# A nanobody on an SCP-2 family protein: a walk through the mutations

## The two chains and the site

Our target is an SCP-2 sterol transfer family protein from Actinomycetes, possibly one domain of a longer protein. The binder is a nanobody, a single antibody domain that reaches its target mainly through three loops, CDR1, CDR2 and CDR3.

Target sequence: MAVNTDFEELKQAIASGSKDDLLAYISGYDGGGDALLDTVFRSMPGYFRPEKAQGQQADFQYRITTDTGVREYFVRVADGVCEAGPGTVENPRVTMSVKLPEFLRLLTGKINGMQAFLTGKVRLSGDMFYATKFENWFDRP

Starting nanobody sequence: EVQLVESGGGLVQAGGSLRLSCVASGITRQKLDFAWYRQPPGNERDWVATIYPRNTEYADSVKGRFTVSRDNAKNTLYLQMNSLEPEDTATYYCWDLLQLIWGQGTLVTVSS

Residue numbers simply count along each chain as shown, so they differ from standard antibody numbering.

The site on the target mixes two kinds of surface. M114, F117, L118, M128 and F129 offer oily side chains from helices. Beside them, L124 and S125 sit in a strand, and G126 and D127 in a loop, where polar groups and exposed backbone are available.

Every structure here is computed, and so is every binding effect; any of them could be wrong. Each trial is compared with the reference, meaning the best design so far.

## Trial 1: R54->G/L97->I

We begin with one mutation in CDR2 and one in CDR3. R54->G removes a long, positively charged side chain, and L97->I exchanges one oily side chain for another of the same size. The model does not settle on a placement for the starting design, so we cannot say what R54 or L97 touches.

Per the model, binding after R54->G/L97->I moves upward relative to the reference. Both mutations are carried forward.

Now there is a placement to read. The binder's I97 lies against M114 and F117 of the target, while G54 has no lasting contact. An oily residue suits that oily patch, which may be part of the gain, but the two mutations are not separated.

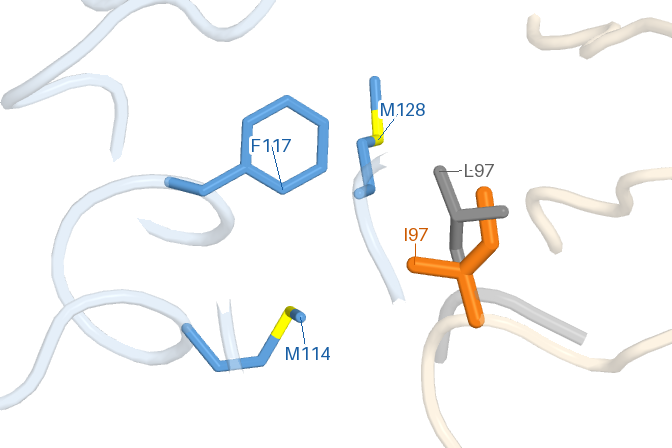
Close-up of L97->I, with the old side chain in gray, the new one in orange, and target residues M114, F117 and M128 in blue. Each close-up shows one of several predicted models, with close polar atoms joined by dashes; only those that persist from model to model count as bonds in the text.

## Trial 2: E57->Q/L100->Q

Next, E57->Q in CDR2 and L100->Q in CDR3. In the reference, the binder's E57 hydrogen-bonds to S125 and to the backbone of G126, and rests against S125. L100 has no lasting contact with the target.

After E57->Q/L100->Q, the binder is predicted to bind tighter. This pair joins the reference.

Q57 keeps its place against S125 and hydrogen-bonds to the backbone of both L124 and G126. Q100 only grazes M114 and T132. Glutamine is uncharged yet still able to hydrogen-bond, which plausibly suits the exposed backbone here, though L100->Q may contribute too.

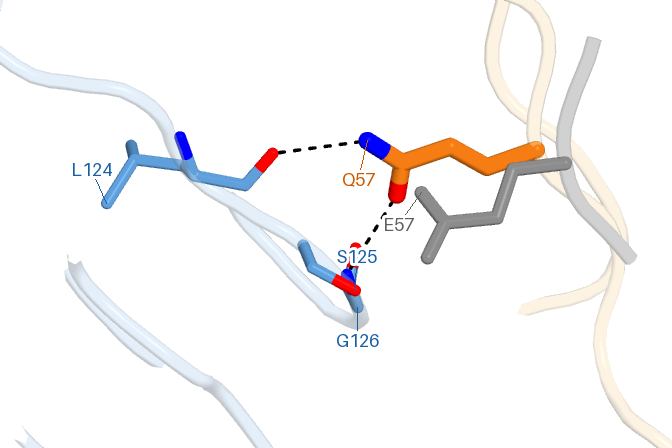
Close-up of E57->Q with target residues L124, S125 and G126.

## Trial 3: G54->S/Q99->D

Here G54->S adds a small polar side chain in CDR2, and Q99->D brings a negative charge into CDR3. Neither old residue has a steady contact with the target.

Against the target, G54->S/Q99->D makes for a worse binder, by prediction. The reference stays as it was.

S54 and D99 do not make steady contacts either. The contacts therefore leave this drop unexplained, and we cannot tell which mutation matters.

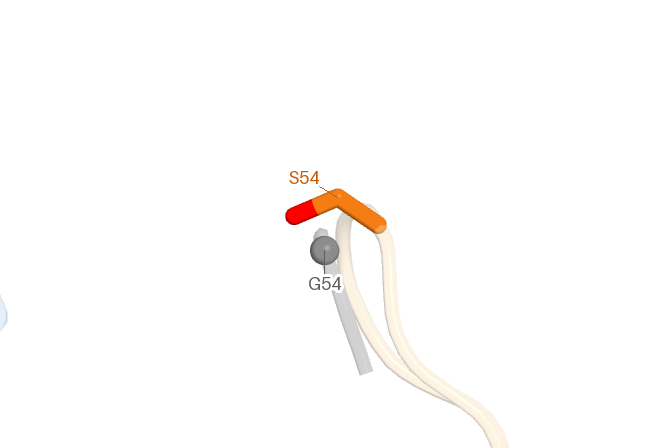
Close-up of G54->S, with no target residue close enough to be drawn.

## Trial 4: N55->I/Q100->I

Both mutations replace a polar side chain with an oily, branched one. N55, in CDR2, has no steady contact, and Q100, in CDR3, brushes M114 and T132.

Following N55->I/Q100->I, this binder is predicted to bind the target much more weakly. Neither mutation is kept.

The model loses its clear placement, so there are no new contacts to read. One possible reason is that both positions lose polarity without an established oily contact to gain from, but the pair cannot be pulled apart.

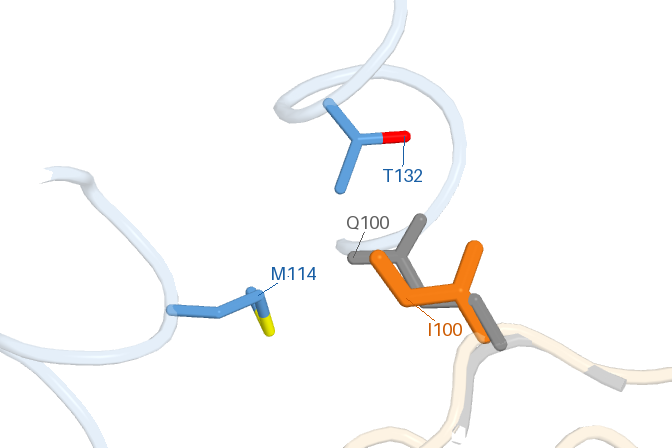
Close-up of Q100->I with target residues M114 and T132.

## Trial 5: D33->L/W95->M/I97->V

Three mutations now. D33, in CDR1, lightly touches L118. In CDR3, W95 covers M128 and F129, and I97 sits against M114 and F117. D33->L trades charge for oil, W95->M gives up an aromatic ring, and I97->V trims a little bulk.

Introducing D33->L/W95->M/I97->V into the binder is predicted to keep its affinity for the target about the same. The reference is unchanged.

The contacts reshuffle. L33 reaches F117, M95 keeps F129 but not M128, and V97 moves to M128. L98 gains M114 and Q100 hydrogen-bonds to T132, while T50 and Y52 let go of M128. All three new side chains are oily, which may be why the losses and gains roughly balance.

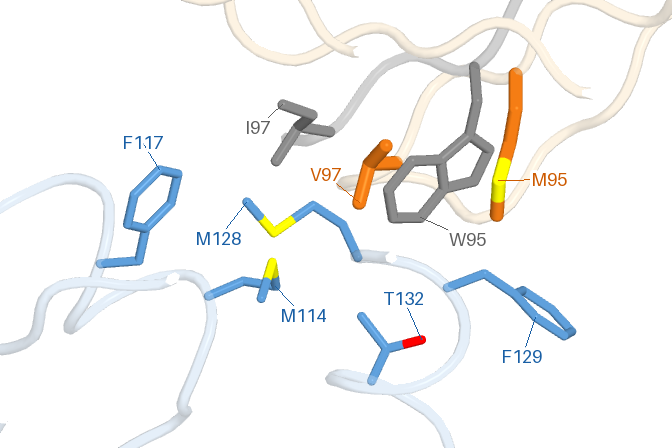
Close-up of I97->V and W95->M with target residues M114, F117, M128, F129 and T132.

## Trial 6: Y52->L/Q57->E

We return to CDR2. Y52 leans on F117 and M128 and hydrogen-bonds to the backbone of L124. Q57 rests against S125 and hydrogen-bonds to the backbone of L124 and G126. Y52->L removes the ring and hydroxyl; Q57->E restores the original charge.

Per the model, binding after Y52->L/Q57->E moves neither up nor down relative to the reference. Neither mutation is carried forward.

L52 still meets F117 but loses M128 and the hydrogen bond. E57 keeps S125 and the backbone of G126, but not that of L124. Glutamate can still hydrogen-bond, which may help explain why so little changes.

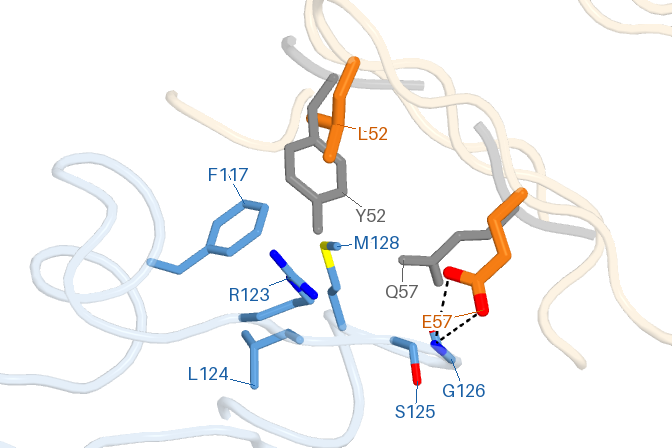
Close-up of Q57->E and Y52->L with target residues F117, R123, L124, S125, G126 and M128.

## Trial 7: T50->I/L98->F

T50, in CDR2, touches M128, and L98, in CDR3, lies against L118. T50->I swaps a small polar side chain for a larger oily one, and L98->F brings in an aromatic ring.

After T50->I/L98->F, the binder is predicted to bind far more loosely. The reference holds.

No clear placement survives, so the new contacts are unknown. Both new side chains are bulkier than the old ones, and the interface may lack room for one or both.

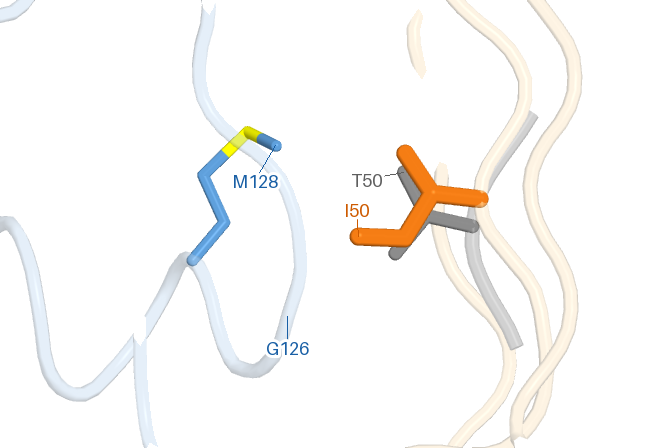
Close-up of T50->I with target residues G126 and M128.

## Trial 8: D33->N/L98->P

The same CDR3 position comes up again, this time with proline, alongside a CDR1 mutation that removes a negative charge. D33 lightly touches L118, and L98 rests against that same leucine.

Against the target, D33->N/L98->P makes for a better binder, by prediction. Both mutations enter the reference.

P98 keeps the contact with L118, while N33 has no steady contact. Losing a charge beside an oily leucine is a plausible help, but the trial does not separate it from the proline.

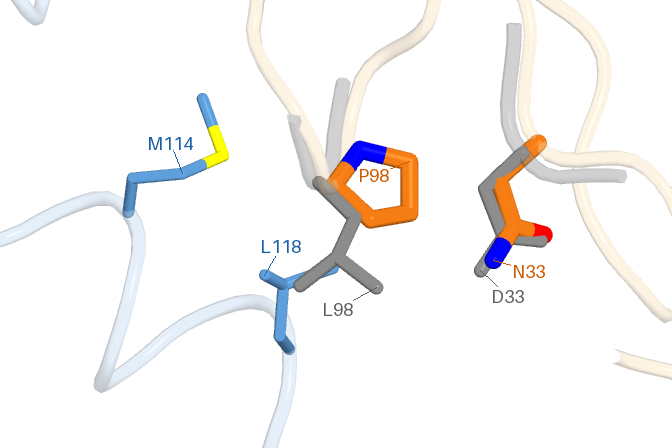
Close-up of L98->P and D33->N with target residues M114 and L118.

## Trial 9: P53->R/Q99->D

P53->R puts a long, positively charged side chain into CDR2, and Q99->D returns, now on a different reference. Neither P53 nor Q99 has a steady contact beforehand.

Following P53->R/Q99->D, this binder is predicted to bind the target much more weakly. Both mutations are dropped.

R53 does find a partner, hydrogen-bonding to the backbone of L118, and Q100 now sits against M114. Q57, however, loses its hydrogen bond to the backbone of L124, and D99 still touches nothing steadily. That one loss hardly accounts for so large a drop.

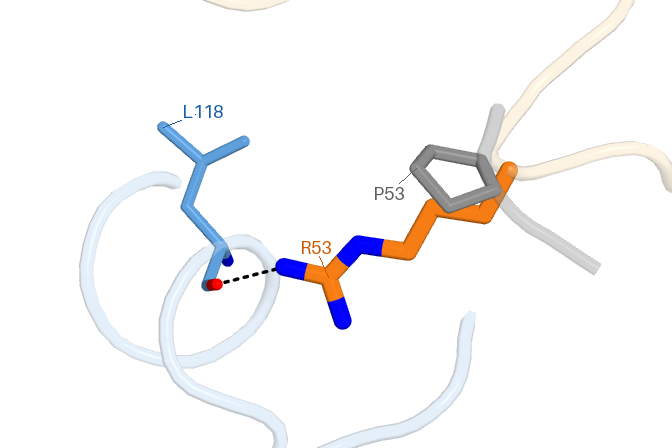
Close-up of P53->R, tried with Q99->D, and target residue L118.

## Trial 10: K31->N/P53->R

P53->R is back with a new companion: K31->N, which removes a positive charge from CDR1. K31 and P53 both lack steady contact with the target.

Introducing K31->N/P53->R into the binder is predicted to lower its affinity for the target sharply. We keep the reference.

R53 again hydrogen-bonds to the backbone of L118, and N31 makes no steady contact. On contacts alone this looks like a small gain, so they do not explain the result.

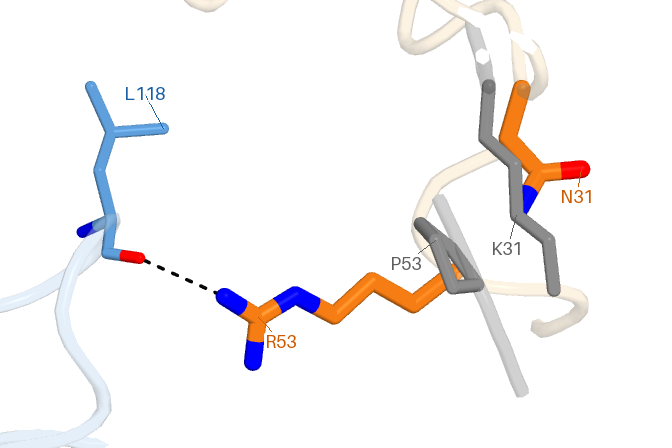
Close-up of P53->R and K31->N with target residue L118.

## Trial 11: Y52->W/P98->Y

Two aromatic residues go in. In the current reference, Y52 lies against F117 and P98 against L118.

Per the model, binding after Y52->W/P98->Y moves downward relative to the reference. Neither mutation is kept.

Yet W52 touches both F117 and L118, and Y98 keeps L118. Contact is not lost, so the cost may lie in fitting larger side chains into this space, at one position or both.

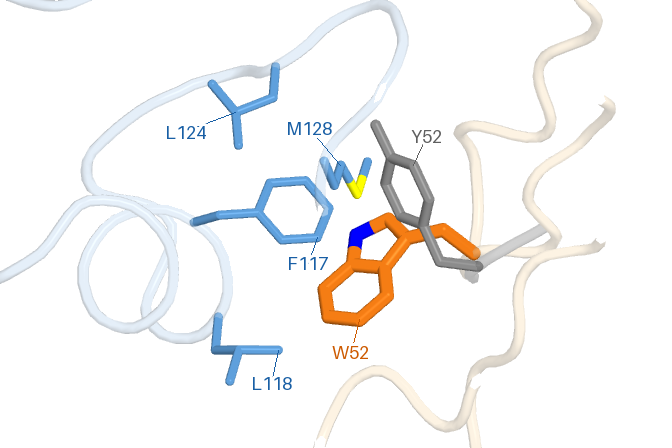
Close-up of Y52->W with target residues F117, L118, L124 and M128.

## Trial 12: T50->M/Q57->T

T50 touches M128. Q57 rests against S125 and hydrogen-bonds to the backbone of L124 and G126. T50->M lengthens one side chain; Q57->T shortens the other.

After T50->M/Q57->T, the binder is expected to bind more loosely. The reference stays put.

M50 skims F117, L124, G126 and M128 without settling firmly on any. T57 has no steady contact, so Q57's hydrogen bonds are gone. I97 gains M128 and Q100 gains M114, evidently without making up the difference. Threonine is probably too short to do glutamine's job here, though T50->M may also carry some of the cost.

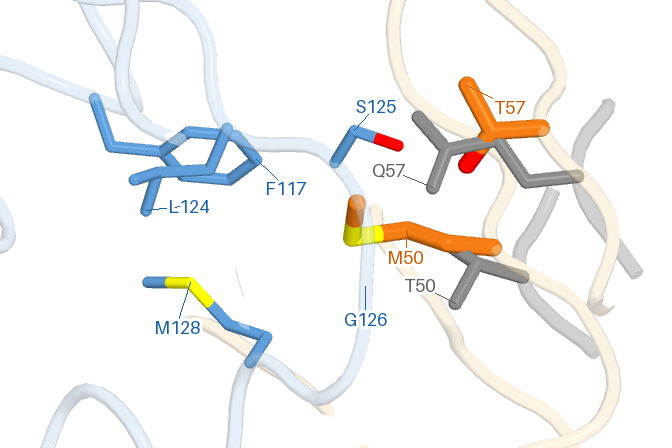
Close-up of Q57->T and T50->M with target residues F117, L124, S125, G126 and M128.

## Trial 13: R29->S/P53->R

P53->R appears once more, now with R29->S in CDR1, which exchanges a positive charge for a small polar group. Neither R29 nor P53 has a steady contact in the reference.

Against the target, R29->S/P53->R makes for a much worse binder, by prediction. Neither is carried forward.

R53 hydrogen-bonds to the backbone of L118, the binder's D46 forms a salt bridge with the target's R93, and Y52 reaches L118. Against that, Q57 loses the backbone of L124, I97 loses M114, and P98 loses L118. The lost oily contacts may outweigh the new polar ones.

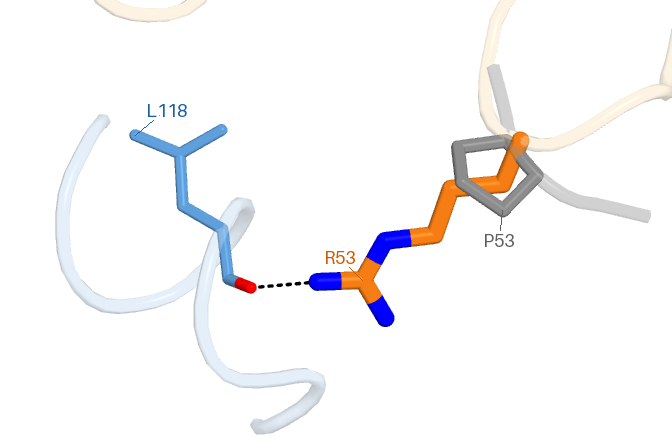
Close-up of P53->R, tried with R29->S, and target residue L118.

## Trial 14: T50->I/Q57->L

Both CDR2 positions from trial 12 change again, this time to oily side chains. T50 touches M128, and Q57 has its contact with S125 and its hydrogen bonds to the backbone of L124 and G126.

Following T50->I/Q57->L, this binder is predicted to bind the target far more weakly. The reference is untouched.

The model finds no clear placement. Leucine's side chain cannot hydrogen-bond, a likely handicap where Q57 did exactly that, but T50->I could be just as responsible.

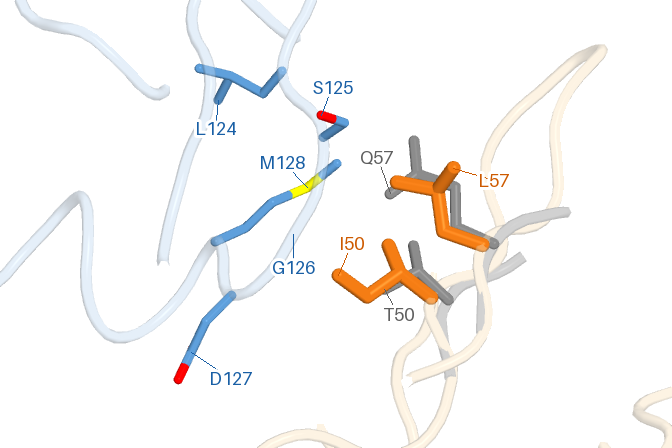
Close-up of Q57->L and T50->I, with the variant laid onto the earlier design's pose and target residues L124, S125, G126, D127 and M128.

## Trial 15: Y52->M/I97->Y/Q100->I

Y52 lies against F117, I97 against M114 and F117, and Q100 grazes M114 and T132. The mutations put a flexible oily chain at 52, a large aromatic with a hydroxyl at 97, and isoleucine at 100.

Introducing Y52->M/I97->Y/Q100->I into the binder is predicted to lower its affinity for the target greatly. None of the three is kept.

Again there is no clear placement to examine. Tyrosine at 97 may be too large for a spot that isoleucine fills, but with three mutations together that remains a guess.

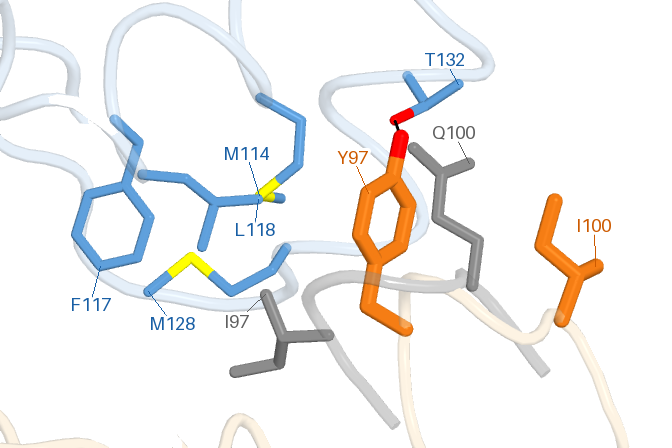
Close-up of I97->Y and Q100->I with target residues M114, F117, L118, M128 and T132.

## Trial 16: Y52->A/P53->R/I97->M

P53->R returns, and its neighbor changes too. Y52->A cuts a large ring down to a methyl group, and I97->M puts a longer, flexible oily chain in CDR3. Beforehand, Y52 touches F117, P53 nothing steady, and I97 both M114 and F117.

Per the model, binding after Y52->A/P53->R/I97->M moves upward relative to the reference. All three mutations are carried forward.

A52 still touches F117. R53 now lies along F117 and L118, M97 covers M114, F117 and M128, and N33 gains L118. In the earlier trials of R53, the large Y52 was still next door; the smaller alanine may give arginine room to lie down. I97->M could also account for part of the gain.

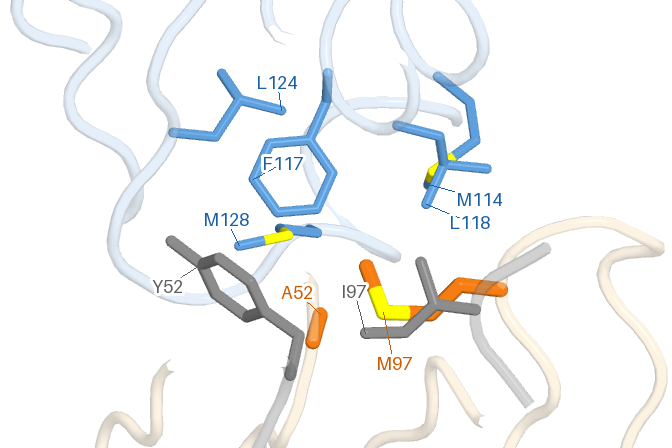
Close-up of I97->M and Y52->A with target residues M114, F117, L118, L124 and M128.

## Trial 17: R53->K/W95->N/Q100->E

R53->K keeps the positive charge, W95->N replaces a large aromatic with a small polar group, and Q100->E adds a negative charge. In the reference, R53 lies on F117 and L118, W95 covers M114, M128 and F129, and Q100 grazes M114 and T132.

After R53->K/W95->N/Q100->E, the binder is predicted to bind far more loosely. The reference remains.

The clear placement disappears. Asparagine is a poor match for the oily surface W95 covers, which is a reasonable suspicion for the loss, but the other two mutations are not cleared.

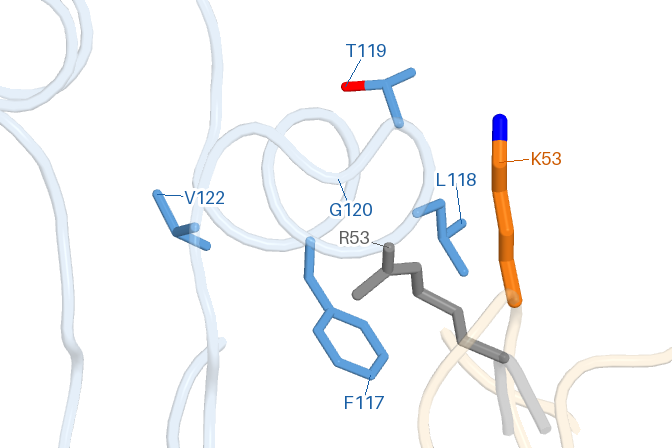
Close-up of R53->K with target residues F117, L118, T119, G120 and V122.

## Trial 18: M97->L/Q100->S

Both mutations are in CDR3. M97 touches M114, F117 and M128, and Q100 brushes M114 and T132. M97->L stays oily, and Q100->S stays polar but becomes shorter.

Against the target, M97->L/Q100->S makes for an essentially unchanged binder, by prediction. The reference is kept.

L97 holds M114 and F117 but gives up M128, which T50 now touches. S100 merely skims F129. Similar chemistry at both positions may explain the near tie.

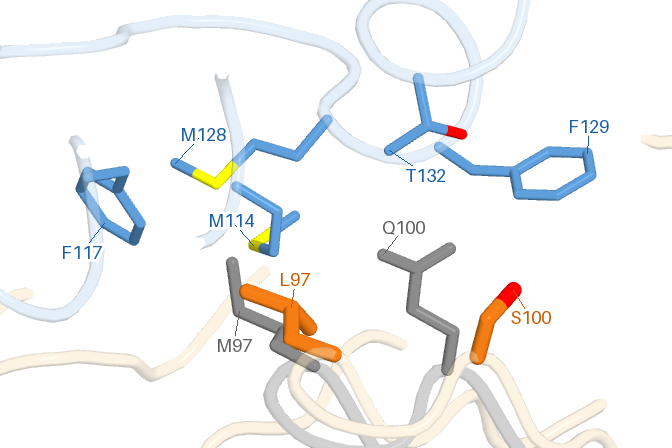
Close-up of M97->L and Q100->S with target residues M114, F117, M128, F129 and T132.

## The design we end with

The overall best is the design from trial 16. It differs from the start by D33->N/Y52->A/P53->R/R54->G/E57->Q/L97->M/L98->P/L100->Q, and it is predicted to bind far more strongly than the starting design.

Final nanobody sequence: EVQLVESGGGLVQAGGSLRLSCVASGITRQKLNFAWYRQPPGNERDWVATIARGNTQYADSVKGRFTVSRDNAKNTLYLQMNSLEPEDTATYYCWDMPQQIWGQGTLVTVSS

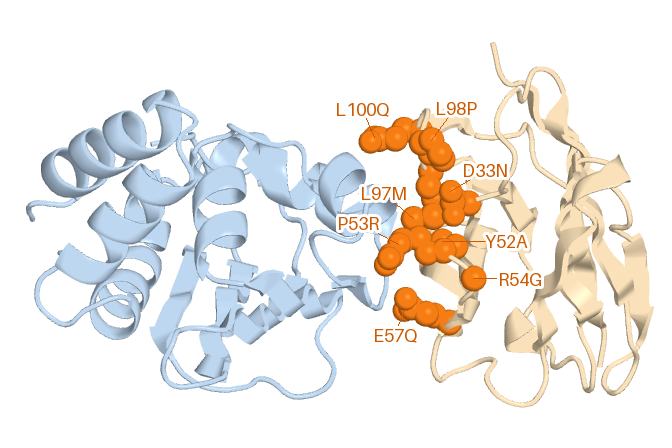
The whole final complex, with the target in pale blue, the binder in pale orange, and the side chains that differ from the start as orange spheres.

## What this target wants from a binder

The predictions favor an oily center in CDR3. Position 97 works with isoleucine or methionine, and leucine and valine also appear in trials that hold level; tyrosine appears only in a large loss. W95 spreads over M114, M128 and F129. Methionine there is tolerated in one combination, while asparagine is part of a large loss. At 98, leucine or proline can meet L118, whereas phenylalanine and tyrosine appear only in losing combinations.

At the edge, position 57 favors a side chain long enough to hydrogen-bond near L124 and G126. Glutamine does this, and glutamate nearly holds level. Threonine and leucine fare worse, though each time T50 changes too. Keeping threonine at 50 is the cautious choice, since isoleucine and methionine there come only with losses.

Positions 52 and 53 are best considered together. Arginine at 53 accompanies three large losses beside tyrosine, then a gain beside alanine, with position 97 also changed. Near the rim, position 100 seems to favor glutamine or serine over isoleucine or glutamate, though never tested alone. Aspartate at 99 is best avoided, although it always came with a partner and its contacts never show why.

The framework contributes as well. Y37 hydrogen-bonds to D127 and to the backbone of F129, W47 sits against G126 and D127, and W102 meets F129. None of these three is mutated here, so the sensible default is to leave them alone.